# Side-chain replacements in a minibinder against a fungal superoxide dismutase domain

The starting design was a 77-residue minibinder with three helices, and it had no reliably predicted way of sitting on its target. That target was a superoxide dismutase copper/zinc binding domain-containing protein from Microascaceae, of which the sequence here may be a single domain. All structures and effects on binding described below came from computer prediction, not from laboratory measurement.

Target sequence: MCGHEITPKPRGGALAALNRPIHHDGLAVQGDLIFHSPGSPKSMTATHMRLTPSTSTNDYFQNYVIVIHEMGDLSRGVGECGHFCEFPLQSPPGTPEIDVALSRPVSLEVSNDGIIGRRVSLYSASPTTSRQLVAEGIIGFNMI

Starting design: SKAYEEGRKALAEALEKSAEDIIKAIKKEDRRYVNALNVKLFKEIKEKGVSEEEAFELLEEFFEVARRIVREKEAAQ

A model of the two together, with the target as the first chain:
Amino acid sequence: MCGHEITPKPRGGALAALNRPIHHDGLAVQGDLIFHSPGSPKSMTATHMRLTPSTSTNDYFQNYVIVIHEMGDLSRGVGECGHFCEFPLQSPPGTPEIDVALSRPVSLEVSNDGIIGRRVSLYSASPTTSRQLVAEGIIGFNMI
Amino acid sequence: SKAYEEGRKALAEALEKSAEDIIKAIKKEDRRYVNALNVKLFKEIKEKGVSEEEAFELLEEFFEVARRIVREKEAAQ
């Protein structure tokens, strides 16, 4: 296991600031979700995603799923926003952030094939229970 | 196009009216503020009829200007 070293924040790509879902009674995640291409900050394609939780407490559910929805509207129920694509996001134990390669690249263009402006949901998953929604946000450009 | 020019004016006005907050957020790397801002601005200029590709270009320029201002202020310290 690689120890925690200071890793530069990814530049370019896309970012969603994840917040607690409305009416959430259980596990919640807050933090930054970044879609990026390491070494290629101006790429219009992301090959990796990184979740940097704002809390240091890791819960039992270190097995997440990121769902990108067709609509980018947090005022609607999550089931009203459709489904665009999804990716697993699995955390090694003791890692303060999760950075994984995507199974397929995603477009950072604002066209019908890109992810900018879409709603994103983070679900925790257990082998024995259904997914629980633990964070949500809107994907925008990473402008920092 | 006319929509593009209106979008450009709207972004220039947004920067002028909120420059202090925007510059501060970029300087402090406040990703939540920056993300909320770019999503809001994207929706606003899209509502003026700007194409998605043009909206991206306008937003990229907007934040490039803001980052340049931050660099100039830091160099002046």

Each new design was made from the best one so far, called the incumbent, and then compared with it.

## Arg31 to Lys and Phe56 to Tyr

Replacing Arg31 with Lys in helix 2 and Phe56 with Tyr in helix 3 gave a design that outperformed the start in silico and became the incumbent. The binder now had a defined position on the target. Lys31 laid its hydrocarbon stem against the target's Leu15 and Ala17, both in a strand, while its positive tip formed a salt bridge with the target's Asp32. Tyr56 rested on the target's Met44, Phe141 and Met143, a hydrophobic patch well suited to an aromatic ring. Because the replacements came together, this comparison could not divide the credit.

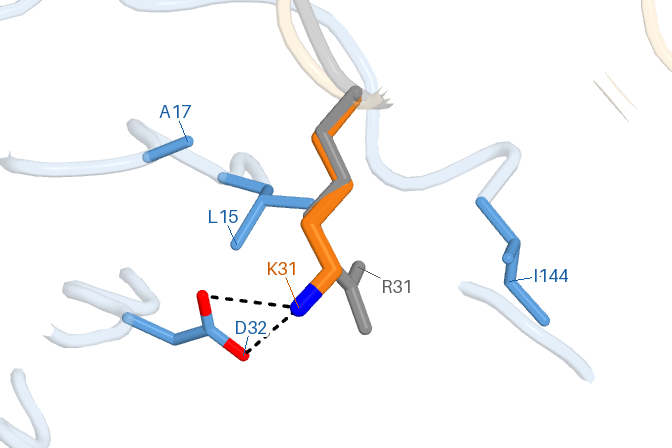
Arg31 to Lys, with the old binder laid onto the new pose, showing the old side chain in gray, the new one in orange and the target's Leu15, Ala17, Asp32 and Ile144 in blue. Here and below, any dashes link polar atoms that lie close in one sampled model; a bond that most other predictions lack is treated as absent in the text.

## Tyr56 to Phe

Returning Tyr56 to Phe was predicted to impair binding, so Tyr stayed. Phenylalanine still met the target's Phe141 and Met143 but no longer reached its Met44, and the binder's Arg67 lost contact with the target's Arg11. The side chains differ only by a hydroxyl group, whose extra reach probably helped tyrosine cover the patch. This design differed from the start only by Lys31 and still had a defined position, suggesting that both earlier replacements had contributed.

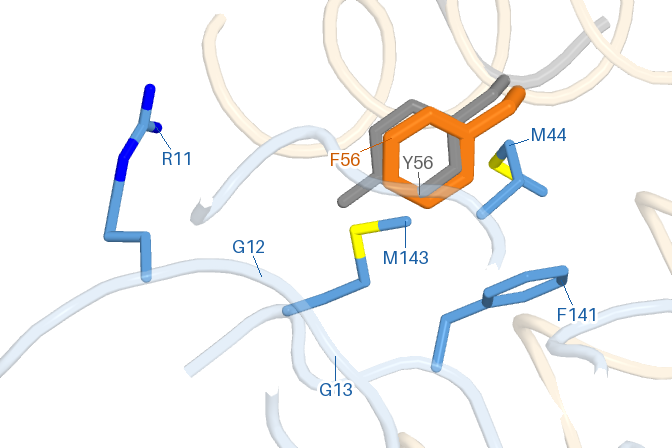
Tyr56 to Phe, with the target's Met44, Phe141 and Met143.

## Phe63 to Val

With Phe63 in helix 3 changed to Val, the design underperformed by a wide margin in silico and was dropped. Phe63 had lain against the target's Met143, whereas the valine design could not be placed on the target with confidence. Aromatic rings pair well with methionine, and a short, branched side chain probably could not supply that surface.

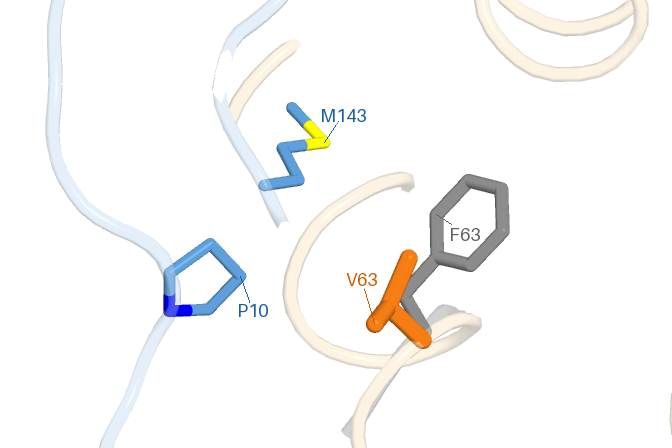
Phe63 to Val, with the target's Pro10 and Met143.

## Lys31 to Met and Val39 to Leu

Two replacements in helix 2, Lys31 to Met and Val39 to Leu, together were predicted to impair binding, and neither was kept. Met31 still touched the target's Leu15 and also met Ile144, but it gave up Ala17 and, being uncharged, the salt bridge with Asp32. Leu39 kept valine's contact with the target's Gly117 and extended to Gly140. Elsewhere, the binder's Lys43 left the target's Val110, and the binder's Arg67 left Arg11. The lost salt bridge was a plausible cause, although the larger side chain at 39 could also have displaced the helix.

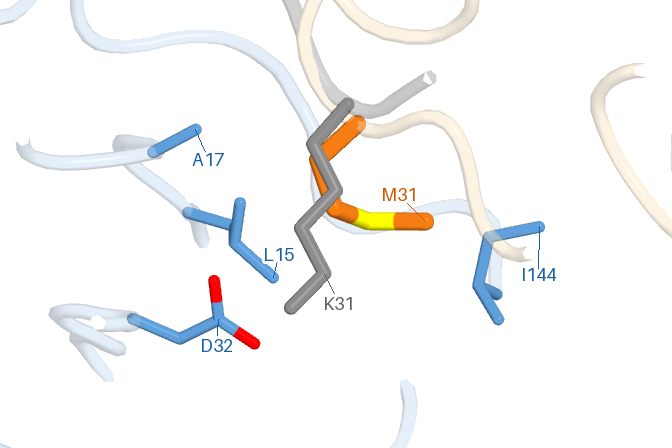
Lys31 to Met, with the target's Leu15, Ala17, Asp32 and Ile144.

## Phe42 to Met

Changing Phe42 in helix 2 to Met was predicted to improve binding greatly, and this design became the incumbent. Both side chains sat against the target's Val110 and Phe141. The binder's Asn35 actually lost a hydrogen bond to the backbone of the target's Ile138, and its Asn38 lost contact with Met143, so the contacts alone did not explain the gain. Possibly the slender, flexible methionine fitted this hydrophobic spot better than a rigid ring.

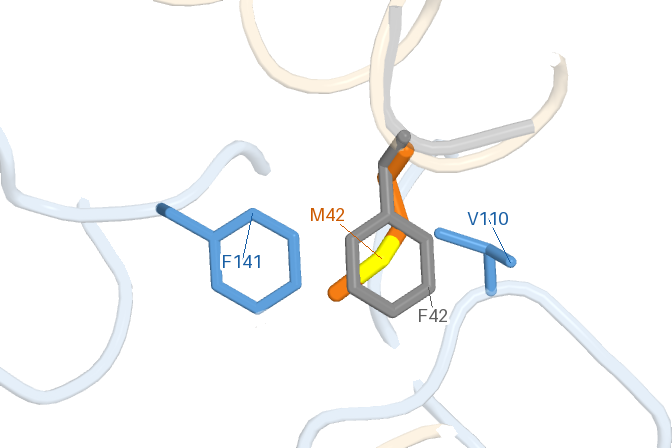
Phe42 to Met, with the target's Val110 and Phe141.

## Glu61 to Asp

Shortening Glu61 in helix 3 to Asp left predicted binding essentially unchanged, and the incumbent stood. Neither residue made lasting contact with the target, and the replacement preserved the negative charge.

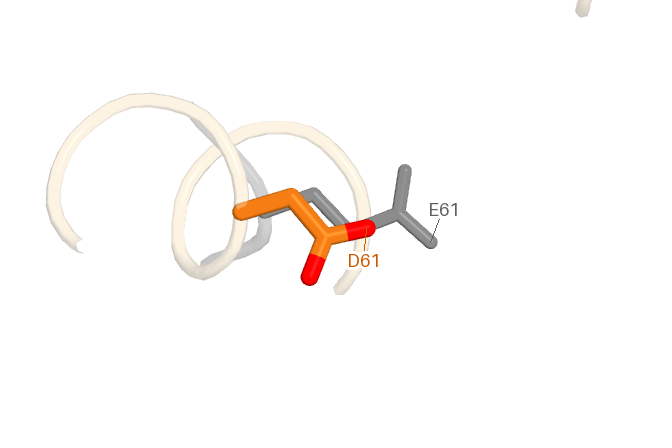
Glu61 to Asp, with no target residue near enough to be drawn.

## Arg32 to Glu

A design with the binder's Arg32 replaced by Glu performed on a par with the incumbent in silico and was not adopted. From helix 2, the arginine had only brushed the target's Ala17, Asn19, Leu74, Glu136 and Gly137. Glutamate formed a hydrogen bond with Asn19, and the binder's Glu29 gained contact with the target's Ile144. A hydrogen bond at the edge of an interface competes with water, which may be why this one brought no clear benefit.

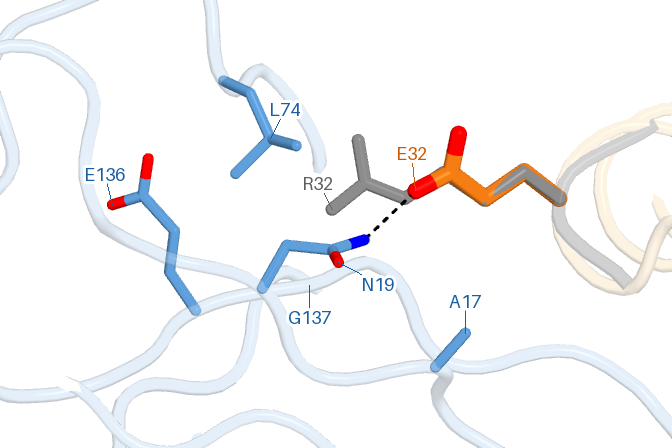
Arg32 to Glu, with the target's Ala17, Asn19, Leu74, Glu136 and Gly137.

## Lys46 to Val

The replacement of Lys46 with Val in helix 2 outperformed the incumbent in silico and was carried forward. Both residues touched the target's Val110, in a loop, but valine offered a compact hydrophobic surface without a charge. The binder's Glu52 also gained hydrogen bonds to the backbone and side chain of the target's Ser111. Removing the long lysine may have let this loop settle against the binder, and may have freed Glu52 from a nearby positive charge.

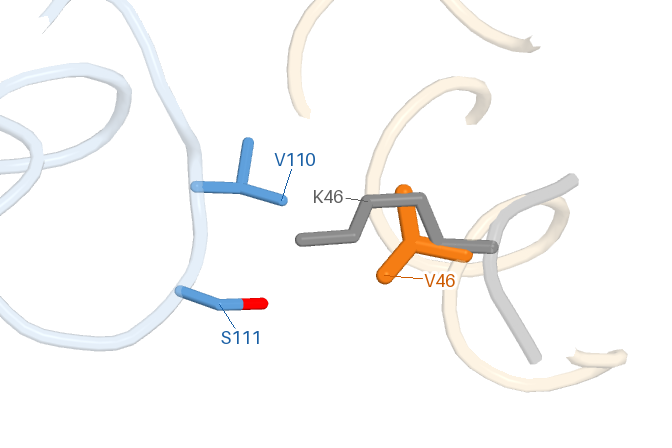
Lys46 to Val, with the target's Val110 and Ser111.

## Glu60 to Thr

Putting Thr in place of Glu60 in helix 3 made little difference to predicted binding, so Glu remained. Glutamate had lain against the target's Lys42 and formed a salt bridge with it, whereas threonine merely grazed the target's Met143. That salt bridge apparently contributed little, as is common for charge pairs exposed to water.

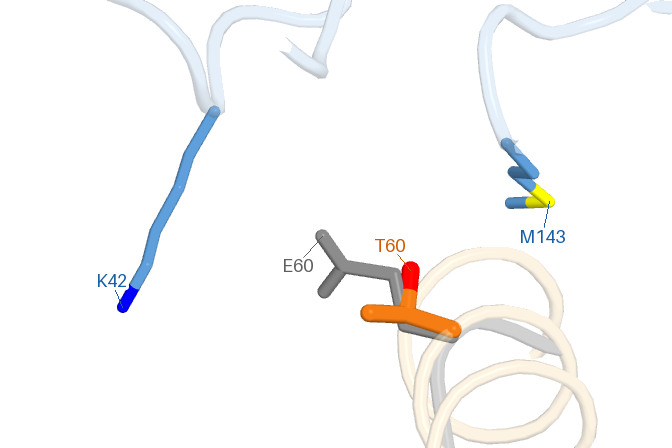
Glu60 to Thr, with the target's Lys42 and Met143.

## Arg32 to Glu and Glu44 to Gly

Combining Arg32 to Glu with Glu44 to Gly, both in the binder's helix 2, matched the incumbent in silico without displacing it. Glu32 again exchanged arginine's faint contacts with the target's Ala17 and Asn19 for a hydrogen bond to Asn19. The binder's position 44 made no persistent contact before or after. Glycine tends to destabilize helices, but no net cost showed in this pair.

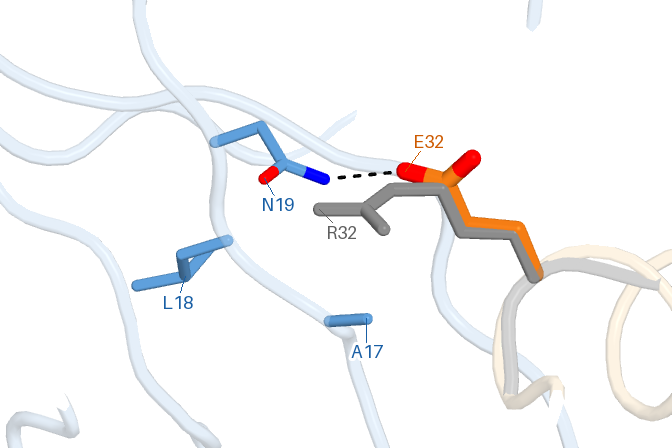
Arg32 to Glu, with the target's Ala17, Leu18 and Asn19.

## Glu29 to Leu

Predicted binding held about level when Glu29, in the loop before helix 2, became Leu, and the replacement was not kept. A salt bridge with the target's Lys9 gave way to a hydrophobic contact with its Ile144. The two interactions may have been of similar value, or neither mattered much.

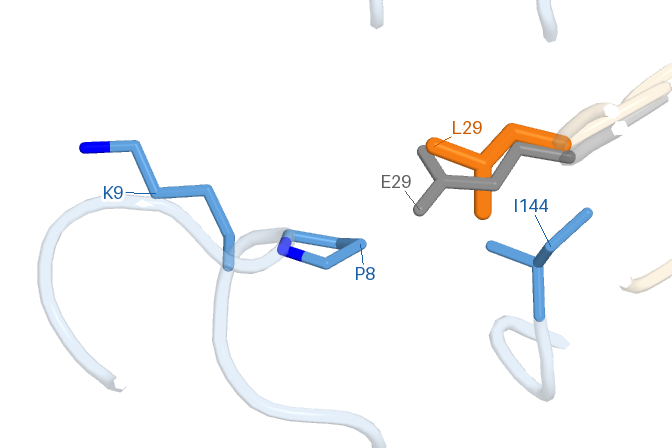
Glu29 to Leu, with the target's Pro8, Lys9 and Ile144.

## Lys17 to Glu

Reversing a charge in helix 1, from Lys17 to Glu, had no appreciable effect in silico, and the incumbent stayed. Neither side chain engaged the target steadily, so the position probably lay too far from the interface to matter.

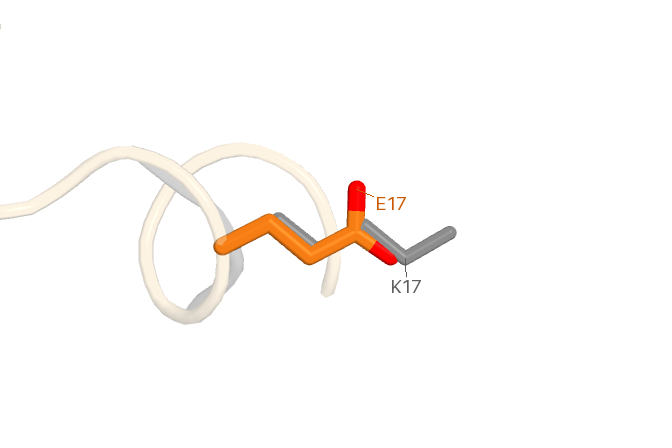
Lys17 to Glu, with no target residue within drawing range.

## Met42 to Leu

Exchanging the binder's Met42 for Leu was predicted to impair binding severely, and Met was retained. Leucine touched the same target residues, Val110 and Phe141, but the surrounding contacts shifted. The binder's Asn38 gained the target's Met143, and its Glu52 gained Val110. Meanwhile, the binder's Asn35, Val46 and Tyr56 lost the target's Gly140, Val110 and Met44, respectively. Both leucine and phenylalanine branch at the gamma carbon, and both fared far worse than methionine, which suggested that this spot needed an unbranched chain that could bend into place.

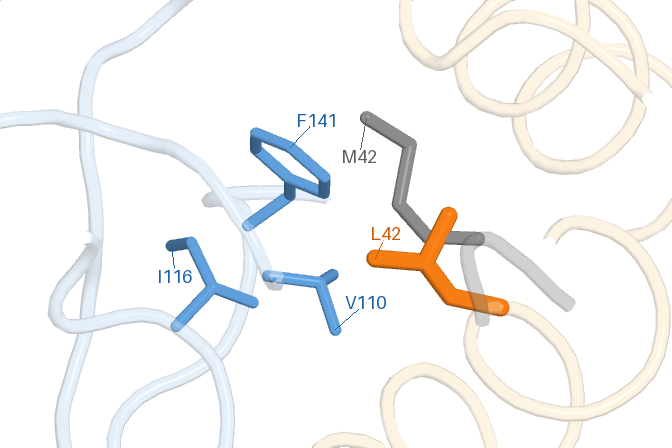
Met42 to Leu, with the target's Val110, Ile116 and Phe141.

## Phe63 to Trp

Enlarging Phe63 to Trp produced a design that badly underperformed the incumbent in silico and was set aside. Tryptophan still met the target's Met143. The binder's Asn35 regained its hydrogen bond to the backbone of the target's Ile138, but its Val46 lost contact with Val110. These distant changes suggested that the bulkier ring had shifted the binder. Given the valine result, position 63 seemed sensitive to both too much and too little volume.

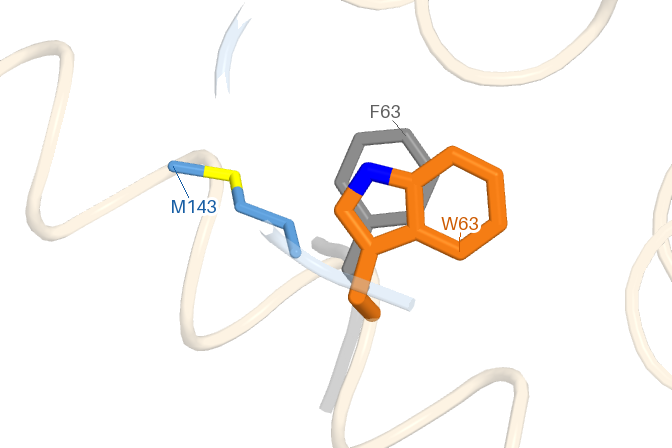
Phe63 to Trp, with the target's Met143.

## Lys17 to Glu and Arg32 to Glu

Together, Lys17 to Glu and Arg32 to Glu neither improved nor impaired predicted binding noticeably, and they were not carried forward. The binder's position 17 stayed clear of the target, while Glu32 once more replaced glancing contacts at the target's Ala17 and Asn19 with a hydrogen bond to Asn19. Two separately neutral charge reversals thus remained neutral in combination.

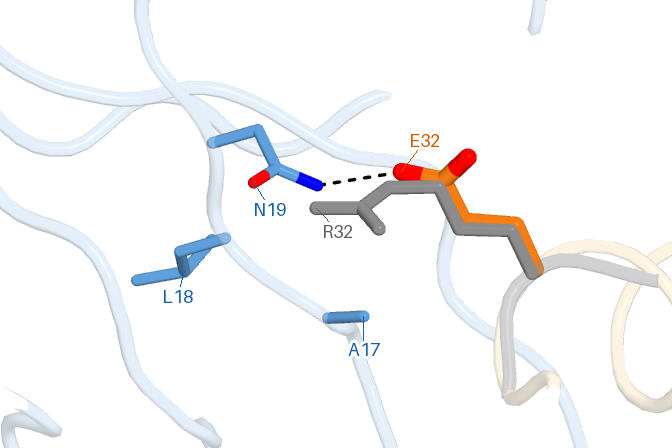
Arg32 to Glu, with the target's Ala17, Leu18 and Asn19.

## Phe63 to Leu

The design carrying Phe63 to Leu underperformed in silico, so Phe was kept. Leucine preserved the contact with the target's Met143, and its setback was smaller than those of valine and tryptophan. It probably came closer to filling the space correctly while still lacking phenylalanine's flat aromatic face.

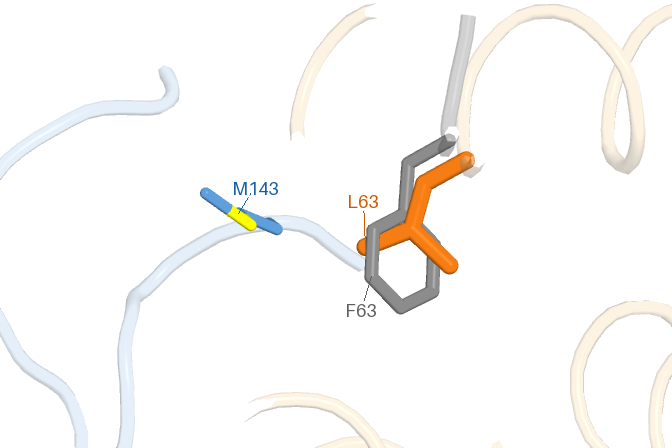
Phe63 to Leu, with the target's Met143.

## The best design

The best design carried four replacements: Arg31 to Lys, Phe42 to Met, Lys46 to Val and Phe56 to Tyr. It far outperformed the start in silico and had a confidently predicted interface formed mainly by helices 2 and 3.

Final sequence: SKAYEEGRKALAEALEKSAEDIIKAIKKEDKRYVNALNVKLMKEIVEKGVSEEEAYELLEEFFEVARRIVREKEAAQ

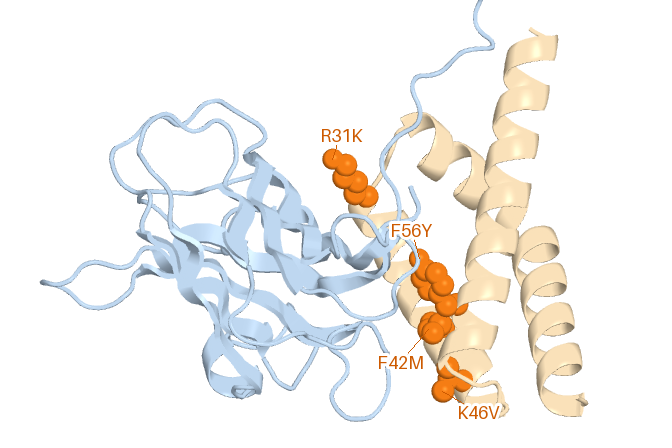
The whole final complex, with the target in pale blue, the binder in pale orange and the side chains that differ from the start as orange spheres.

## What this target wants from a binder

The predictions favored closely fitted side chains over the target's hydrophobic Val110, Phe141 and Met143. On the binder, that meant flexible Met at 42, compact Val at 46, Tyr at 56 to reach the target's Met44, and Phe at 63 against Met143. They also favored Lys at 31, which combined nonpolar contact at the target's Leu15 and Ala17 with a salt bridge to Asp32.

In the final model, the binder's Asn35, Asn38, Glu52 and Arg67 hydrogen-bonded to the target's backbone, and its Val34 and Leu59 added hydrophobic contact, although none of these was varied. The replacements tried at binder positions 17, 29, 32, 44, 60 and 61 made little predicted difference, even when they added a hydrogen bond or removed a salt bridge.

The predictions argued against Phe or Leu at 42, Lys at 46, Phe at 56, Val, Leu or Trp at 63, and the combination of Met31 with Leu39. At the hydrophobic center of the interface, they favored the right size and shape over hydrophobicity alone.